Tuning an antibody Fv against ABC-three component system middle component 6

Target, from Methanobrevibacter: MILPNKFLEEKDSLLYVGALLLDKLDVPSSVSELWNQVNDNKSVNNYERFIITLDMLYVLNLIELKNDKIRRINNDS

Starting Fv, heavy (HC) and light (LC) variable domains: VH: DVKLQESGGGLVQPGGSLKLSCAASGFTFSSDSMSWVRQTPEKRLEWVAYINKGGSSKYYPDTVKGRFTISRDNAKNTLYLQMNSLKEDTAMYYCARAKRLRGSRYVLDVWGAGTTVTVSS VL: DIQMTQSPSSLSASLGGKVTITCKASQDIDKELAWYQHKPGKGPRLLIHYASRLQPGIPSRFSGSGSGRDYSFSISNLEPEDIATYYCLQVDDRYTFGGGTKLEIK

In silico complex, binder last:
């Protein structure tokens, strides 16, 4: 049996948390405002995972920072 | 056709509470964000609450934060506004659908006809 | 918070004429601005979004323009049904309405 891939499990969880954070960004939010909305969510778990997830979303060009607020990048859907 | 209908307005004393409802039809309610907006007696429009499609994220201006609570029941296609500690809140209250249109942010594209709240001793 | 300054507060104009209403934002809102028509007894009607994009079913005599902080809305060839109050709305960060412009036809 192949041992569990820790990176795949963390990646799957971060993708899930990423989608959850994007769903809360209809309105631009500061880091602290967004954290206050998600800090009791078991999938987010802790502040480190929250920040790593934001970094992932930023690298993926799904969010931006403008005027000290996190914004979802508006793609024409 | 898309339709929003507010109800639950009325006369209330200062410090009192009131719960407004907004019935939605003609669209997939659970797929769209919603807002409440009020028009004051001076004819100014003022946004008072926003809720995302799933109900997990809510926003308020400072004028009503802590006193008003927006909520939704997607199974009943209904939006709510719980208003507590009423004071200078006399207005016509509208519900509105918040929708992204062609690469814009969320605009208020469909509105109800409104329900009147009067706060008077 | 983004403030919106709408001018003028009231207008009187002749049938067939043209009017222009302006809104100025306290910061750059990147064309995230909408225009509404409001008549008594009804909810506001969205006319224009993203500064210049006309909603389906709205006559082409309604128009909008602008960028940055400065935005304009015009109605040409005024008709009696255009008697209403008009509002701008910024949607870049939360929602802020302009103070409104009451249009009368003399």

The site spans target helix residues such as K24, E33 and Q37, a loop running from D26 to S30, and strands carrying K66, K69, R71 and R72. At the start, HC CDR-H2 lies along K24, V27 and Q37, CDR-H3 reaches D26, R72 and N74, and LC CDR-L3 faces K69 and R71.

All structures and binding outcomes here are computed, not measured. Numbering is sequential along each chain. Binder residues carry HC or LC, and residues without either belong to the target. The baseline is the best design so far.

1. Q: Is HC Y to W at position 50, in CDR-H2, predicted to give the better binder? A: No, it is predicted comparable. Tyrosine hydrogen-bonds to D26 and rests against D26 and V27, while tryptophan keeps only the D26 packing. Contacts come and go elsewhere, so another aromatic ring seems tolerable. The baseline stays.

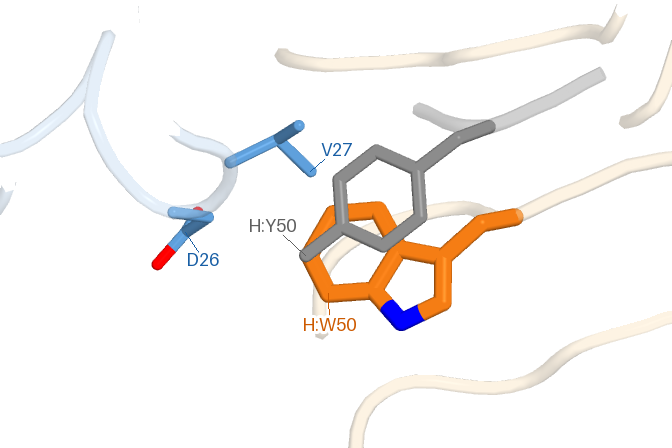
HC Y to W at position 50 beside D26 and V27, with the old side chain gray, the new one orange and target residues blue. Here and below, any dashes link polar atoms that lie close in one sampled model; the text follows the consensus of the predictions, so the two can differ.

2. Q: With HC R to M at position 100, in CDR-H3, is modelled binding tighter or looser? A: Neither; it is about the same. Arginine lies against N74, whereas methionine only grazes R72 and N74. That packing appears to contribute little, and the baseline stays.

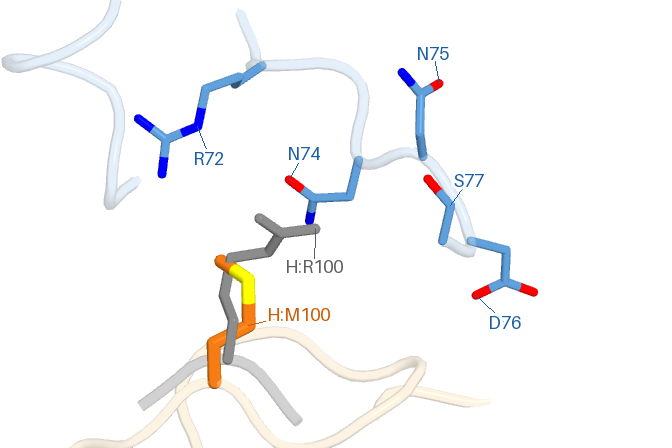
HC R to M at position 100, near R72 and N74.

3. Q: Are HC S to N at position 56, Y to L at position 59 and Y to K at position 106 predicted to strengthen binding together? A: No, it appears weaker. HC N56 keeps only the backbone hydrogen bond to K24. HC L59 still touches V27 but loses tyrosine's bonds to K24, S29 and Q37. HC K106 trades hydrogen bonds to D26 and R72 for a D26 salt bridge. The cost cannot be assigned to any single substitution, and none is kept.

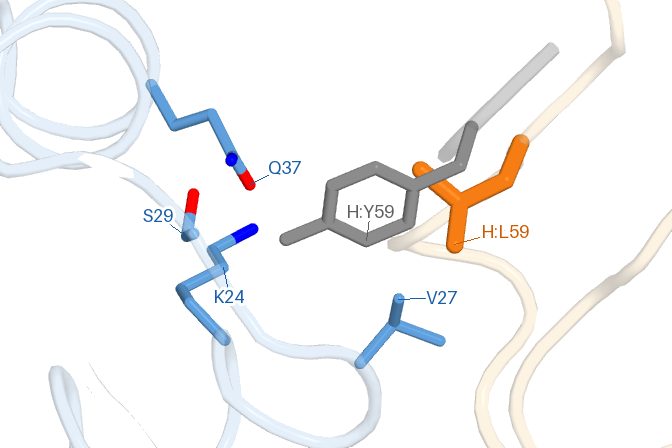
HC Y to L at position 59, with K24, V27, S29 and Q37.

4. Q: Does predicted binding drop with HC Y to N at position 106, in CDR-H3? A: No, it holds steady. Asparagine still hydrogen-bonds to D26, but gives up the ring's packing there and the bond to R72. The ring seems dispensable, though the baseline is unchanged.

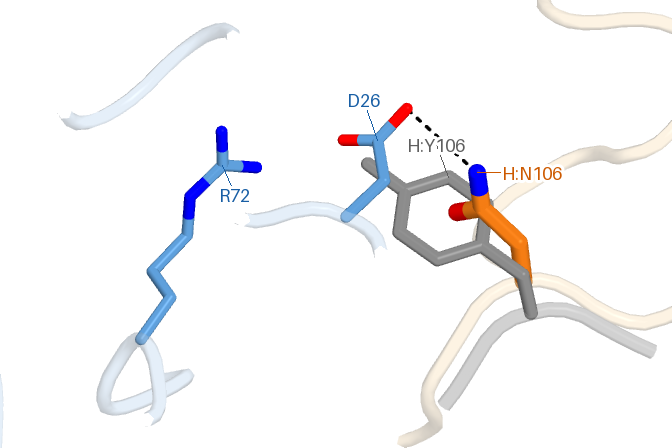
HC Y to N at position 106, near D26 and R72.

5. Q: Do HC Y to L at position 50, G to I at position 103 and Y to F at position 106 make a better predicted binder? A: No, a worse one. HC L50 scarcely reaches D26 and V27. HC F106 rests on D26 but has no hydroxyl for hydrogen bonding, and HC I103, like glycine, only skims the N74 region. Weaker coverage of D26 may be the cause, but no substitution is isolated. All are dropped.

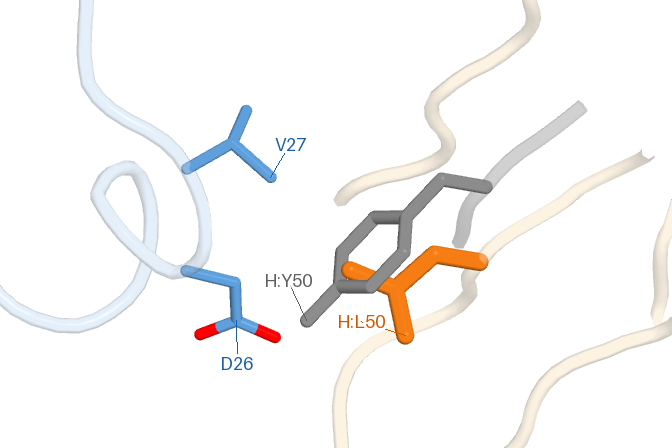
HC Y to L at position 50, beside D26 and V27.

6. Q: With HC Y to N at position 59, HC R to K at position 100 and LC D to L at position 92, is modelled binding tighter or looser? A: Far looser, and the model cannot place the antibody reliably. The substitutions remove the tyrosine spanning K24, V27, S29 and Q37, the arginine on N74, and the aspartate paired with R71. Disturbing separate parts of the interface at once may be too much. The baseline stands.

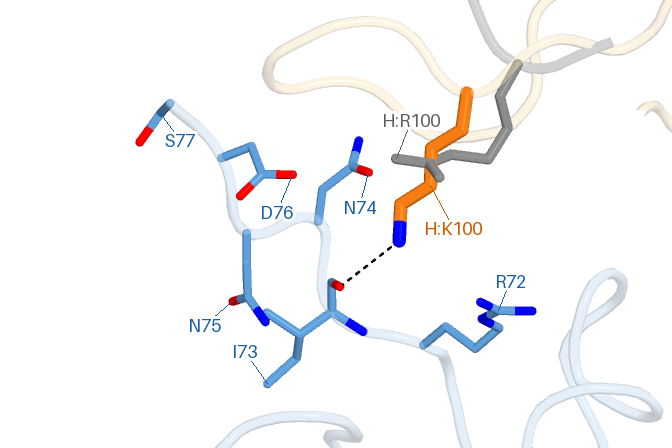
HC R to K at position 100, near R72, N74 and D76.

7. Q: Is HC S to T at position 57, in CDR-H2, predicted to bind more strongly? A: No, it appears to bind more weakly. Both side chains sit against K24, but threonine hydrogen-bonds to K24 in place of serine's bond to Q37. Its extra methyl may fit poorly here. Serine stays.

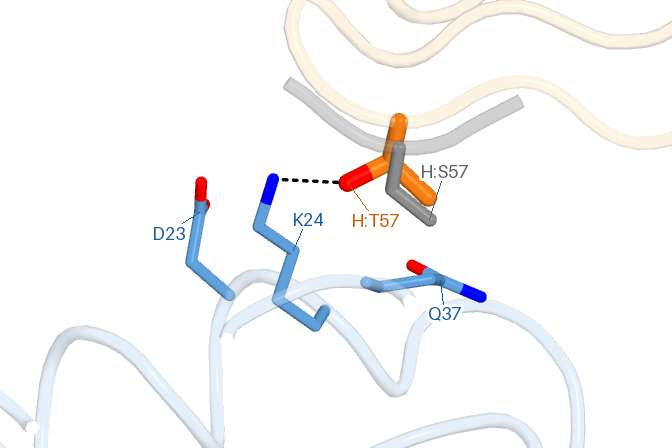
HC S to T at position 57, with D23, K24 and Q37.

8. Q: Does predicted binding drop with HC S to A at position 57? A: No, it climbs. Alanine keeps the K24 packing and gives up the Q37 hydrogen bond. With threonine faring worse, the likely lesson is that a small, nonpolar side chain suits this spot. This becomes the baseline.

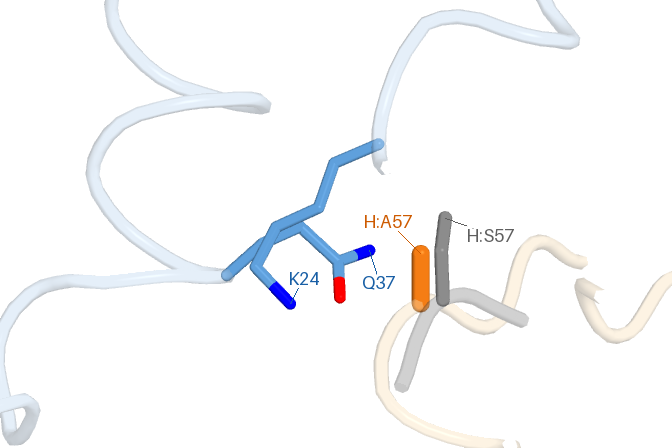
HC S to A at position 57, near K24 and Q37.

9. Q: Is HC N to G at position 52, in CDR-H2, the better predicted binder? A: No, it is predicted worse. Asparagine hydrogen-bonds to the D23 backbone, while glycine hardly meets the target. HC S56 also loses its backbone bond to K24, suggesting that asparagine helps seat the loop. It is retained.

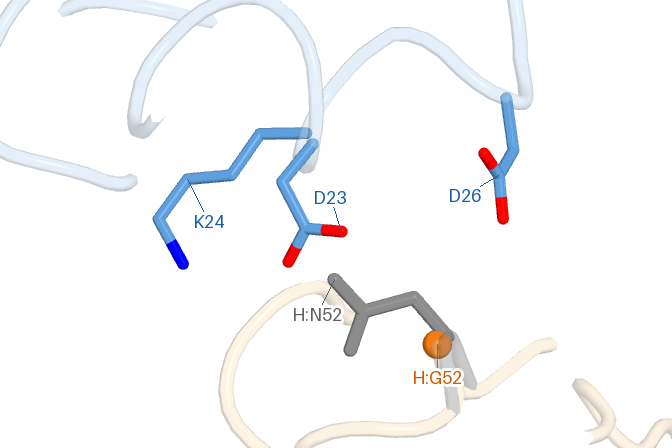
HC N to G at position 52, with D23, K24 and D26.

10. Q: With HC Y to R at position 50, is modelled binding tighter or looser? A: Looser. Arginine forms a salt bridge with D26 but loses the V27 packing, and HC Y106 lets go of R72. Since tryptophan is tolerated, a broad ring probably suits this position better than a flexible charge. Tyrosine stays.

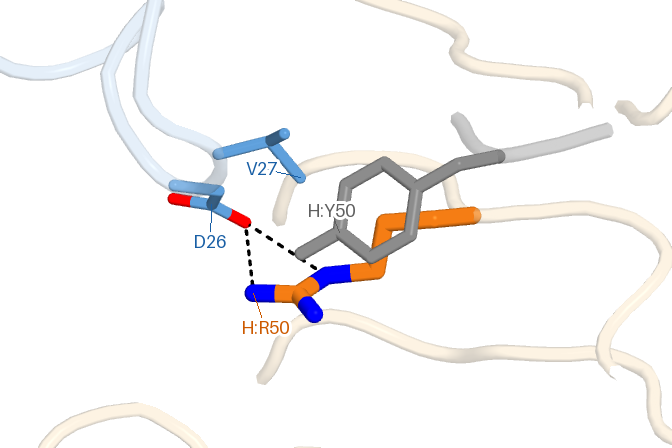
HC Y to R at position 50, beside D26 and V27.

11. Q: Is HC Y to L at position 59, on its own, predicted to bind more strongly? A: No, it appears weaker. Leucine contacts V27 and E33 but cannot make tyrosine's hydrogen bond to the K24 backbone. New contacts elsewhere, including an HC K65 salt bridge with E33, evidently do not compensate. The baseline holds.

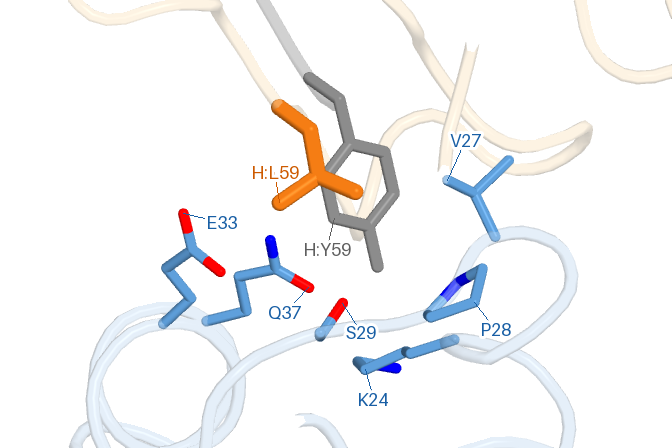
HC Y to L at position 59, with K24, V27 and E33.

12. Q: Does predicted binding drop with LC D to Y at position 28, in CDR-L1? A: No, it holds steady. Both residues merely brush K66, so there seems little to gain or lose. Aspartate stays.

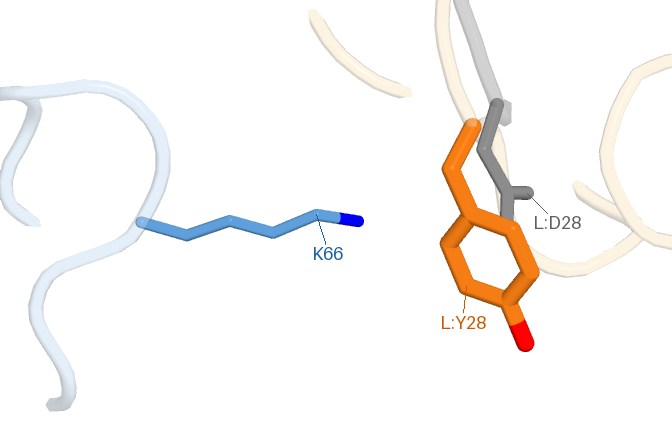
LC D to Y at position 28, near K66.

13. Q: Do HC Y to N at position 50, N to R at position 52 and R to K at position 102 make a better predicted binder? A: No, a far worse one, with no dependable binding geometry. In the baseline, HC Y50 covers D26 and V27, HC N52 holds the D23 backbone, and HC R102 is peripheral. Designs 9 and 10 make positions 52 and 50 the likelier causes, though this design cannot separate them. Nothing carries forward.

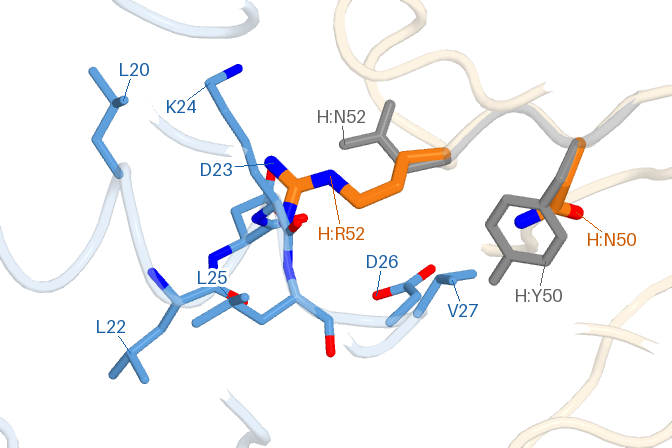
HC N to R at position 52 and Y to N at position 50, laid onto the baseline's pose near D23, K24, D26 and V27.

14. Q: With LC D to K at position 93, in CDR-L3, is modelled binding tighter or looser? A: Far looser, and the model no longer settles on a credible complex. Aspartate lies against K69 and forms a salt bridge with it. Lysine would put a positive charge beside K69 and R71, plausibly turning attraction into repulsion. Aspartate is kept.

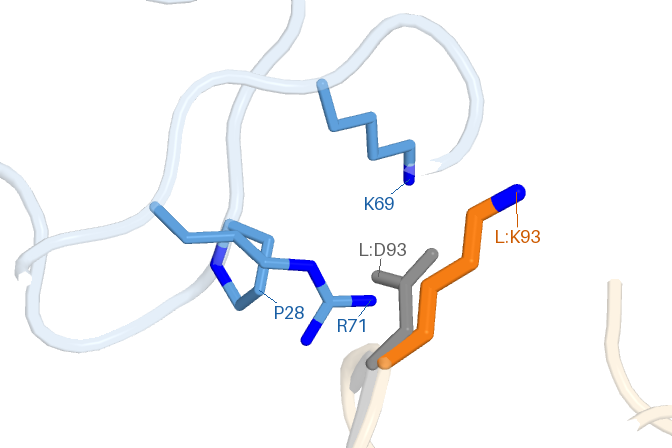
LC D to K at position 93, laid onto the baseline's pose near P28, K69 and R71.

15. Q: Is LC D to N at position 28 predicted to bind more strongly? A: No, it appears comparable. Asparagine also makes only glancing contact with K66, which gains a salt bridge with LC D30. Position 28 again looks permissive, and the baseline stays.

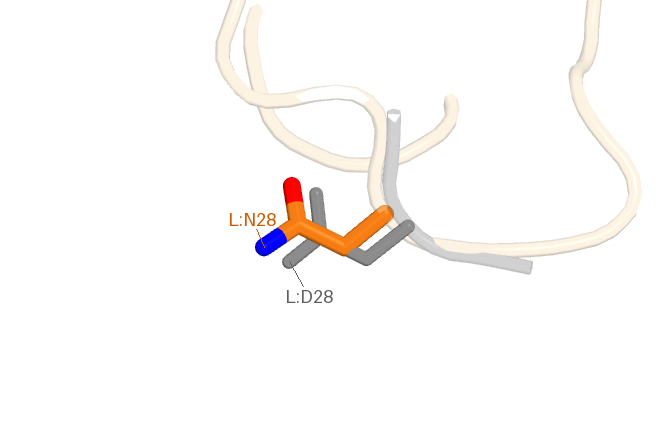
LC D to N at position 28, with no target residue close enough to draw.

16. Q: Does predicted binding drop with HC Y to L at position 106? A: No, it climbs. Leucine stays against D26 without tyrosine's hydrogen bonds to D26 and R72. HC S33 and HC Y50 also release D26, while HC Y59 gains packing on S29 and E33, and HC K65 pairs with E33. The gain may come from this resettling toward E33, since the local contacts alone do not explain it. This becomes the baseline.

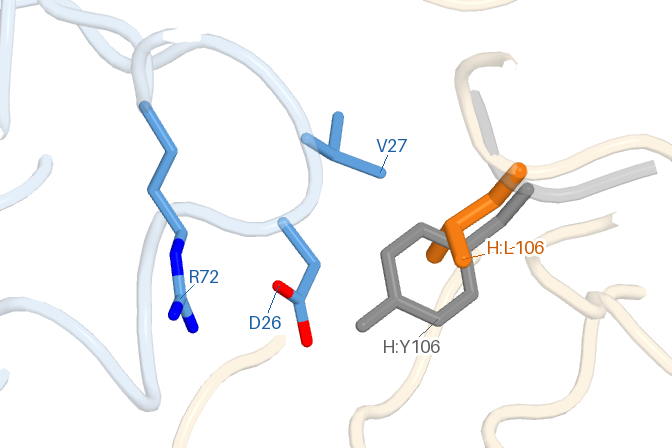
HC Y to L at position 106, with D26, V27 and R72.

17. Q: Do HC G to D at position 54, R to K at position 100 and L to M at position 106 make a better predicted binder? A: Yes, they do. Methionine extends the packing from D26 to the hydrophobic V27. HC K100 loses arginine's hydrogen bond and packing with N74, and position 54 has no lasting target contact before or after. Methionine's reach is a plausible explanation, but the credit belongs to the set, which becomes the baseline.

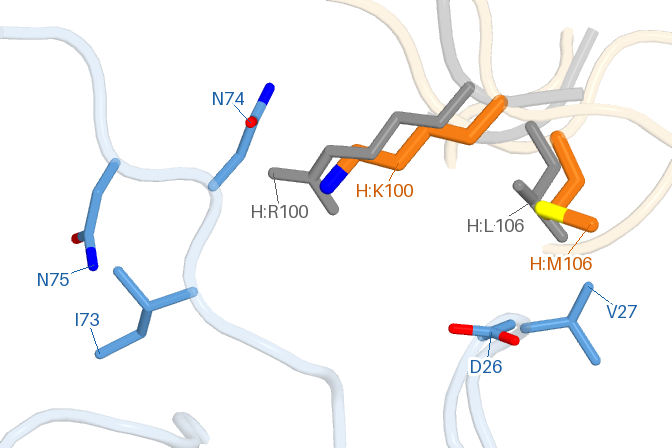
HC L to M at position 106 and R to K at position 100, with D26, V27 and N74.

18. Q: With HC R to P at position 102, in CDR-H3, is modelled binding tighter or looser? A: Neither; it is about the same. Arginine has no consistent target contact, and proline just grazes D76. HC K100 gains a hydrogen bond to N74 and a salt bridge with D76, without evident benefit. The baseline stays.

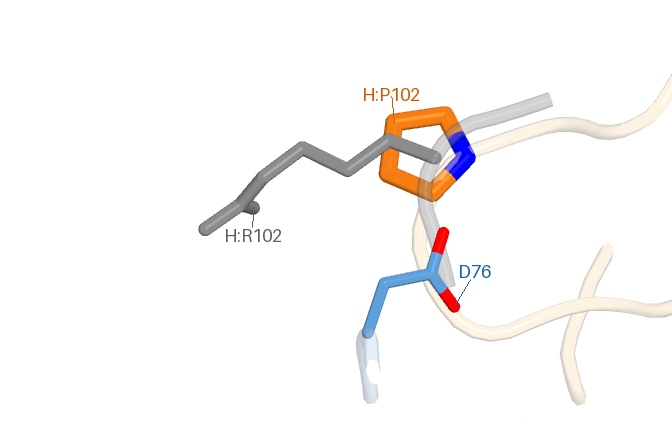
HC R to P at position 102, near D76.

Design 17 is the overall best, predicted to bind far better than the start and with a confidently modelled interface. It carries HC D54, HC A57, HC K100 and HC M106.

Final sequence: VH: DVKLQESGGGLVQPGGSLKLSCAASGFTFSSDSMSWVRQTPEKRLEWVAYINKDGSAKYYPDTVKGRFTISRDNAKNTLYLQMNSLKEDTAMYYCARAKKLRGSRMVLDVWGAGTTVTVSS VL: DIQMTQSPSSLSASLGGKVTITCKASQDIDKELAWYQHKPGKGPRLLIHYASRLQPGIPSRFSGSGSGRDYSFSISNLEPEDIATYYCLQVDDRYTFGGGTKLEIK

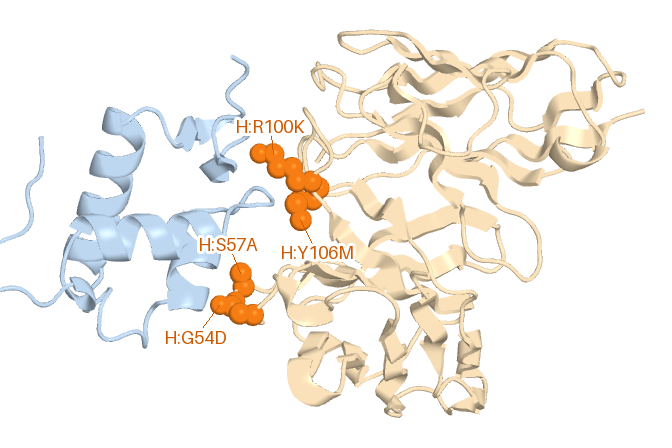
The final complex, with the target pale blue, the binder pale orange and side chains that differ from the start as orange spheres.

So what does this target want? Along D23 to S29, the predictions favor an aromatic ring at HC 50, asparagine at HC 52 for the D23 backbone, a small alanine at HC 57 against K24, and tyrosine at HC 59, which both packs and hydrogen-bonds. At HC 106 they favor a nonaromatic, hydrophobic side chain over D26: leucine helps alone, and methionine is part of the best combination.

On the basic strands, they favor negative charge, most clearly LC D93 opposite K69. LC D92 pairs with K66 and R71 in the final model, though it is never changed alone. LC 28, HC 100 and HC 102 look more forgiving.

The predictions argue against lysine at LC 93, threonine at HC 57, glycine at HC 52 and leucine at HC 59. They also argue against arginine at HC 50, where a new salt bridge to D26 does not appear to make up for the lost ring.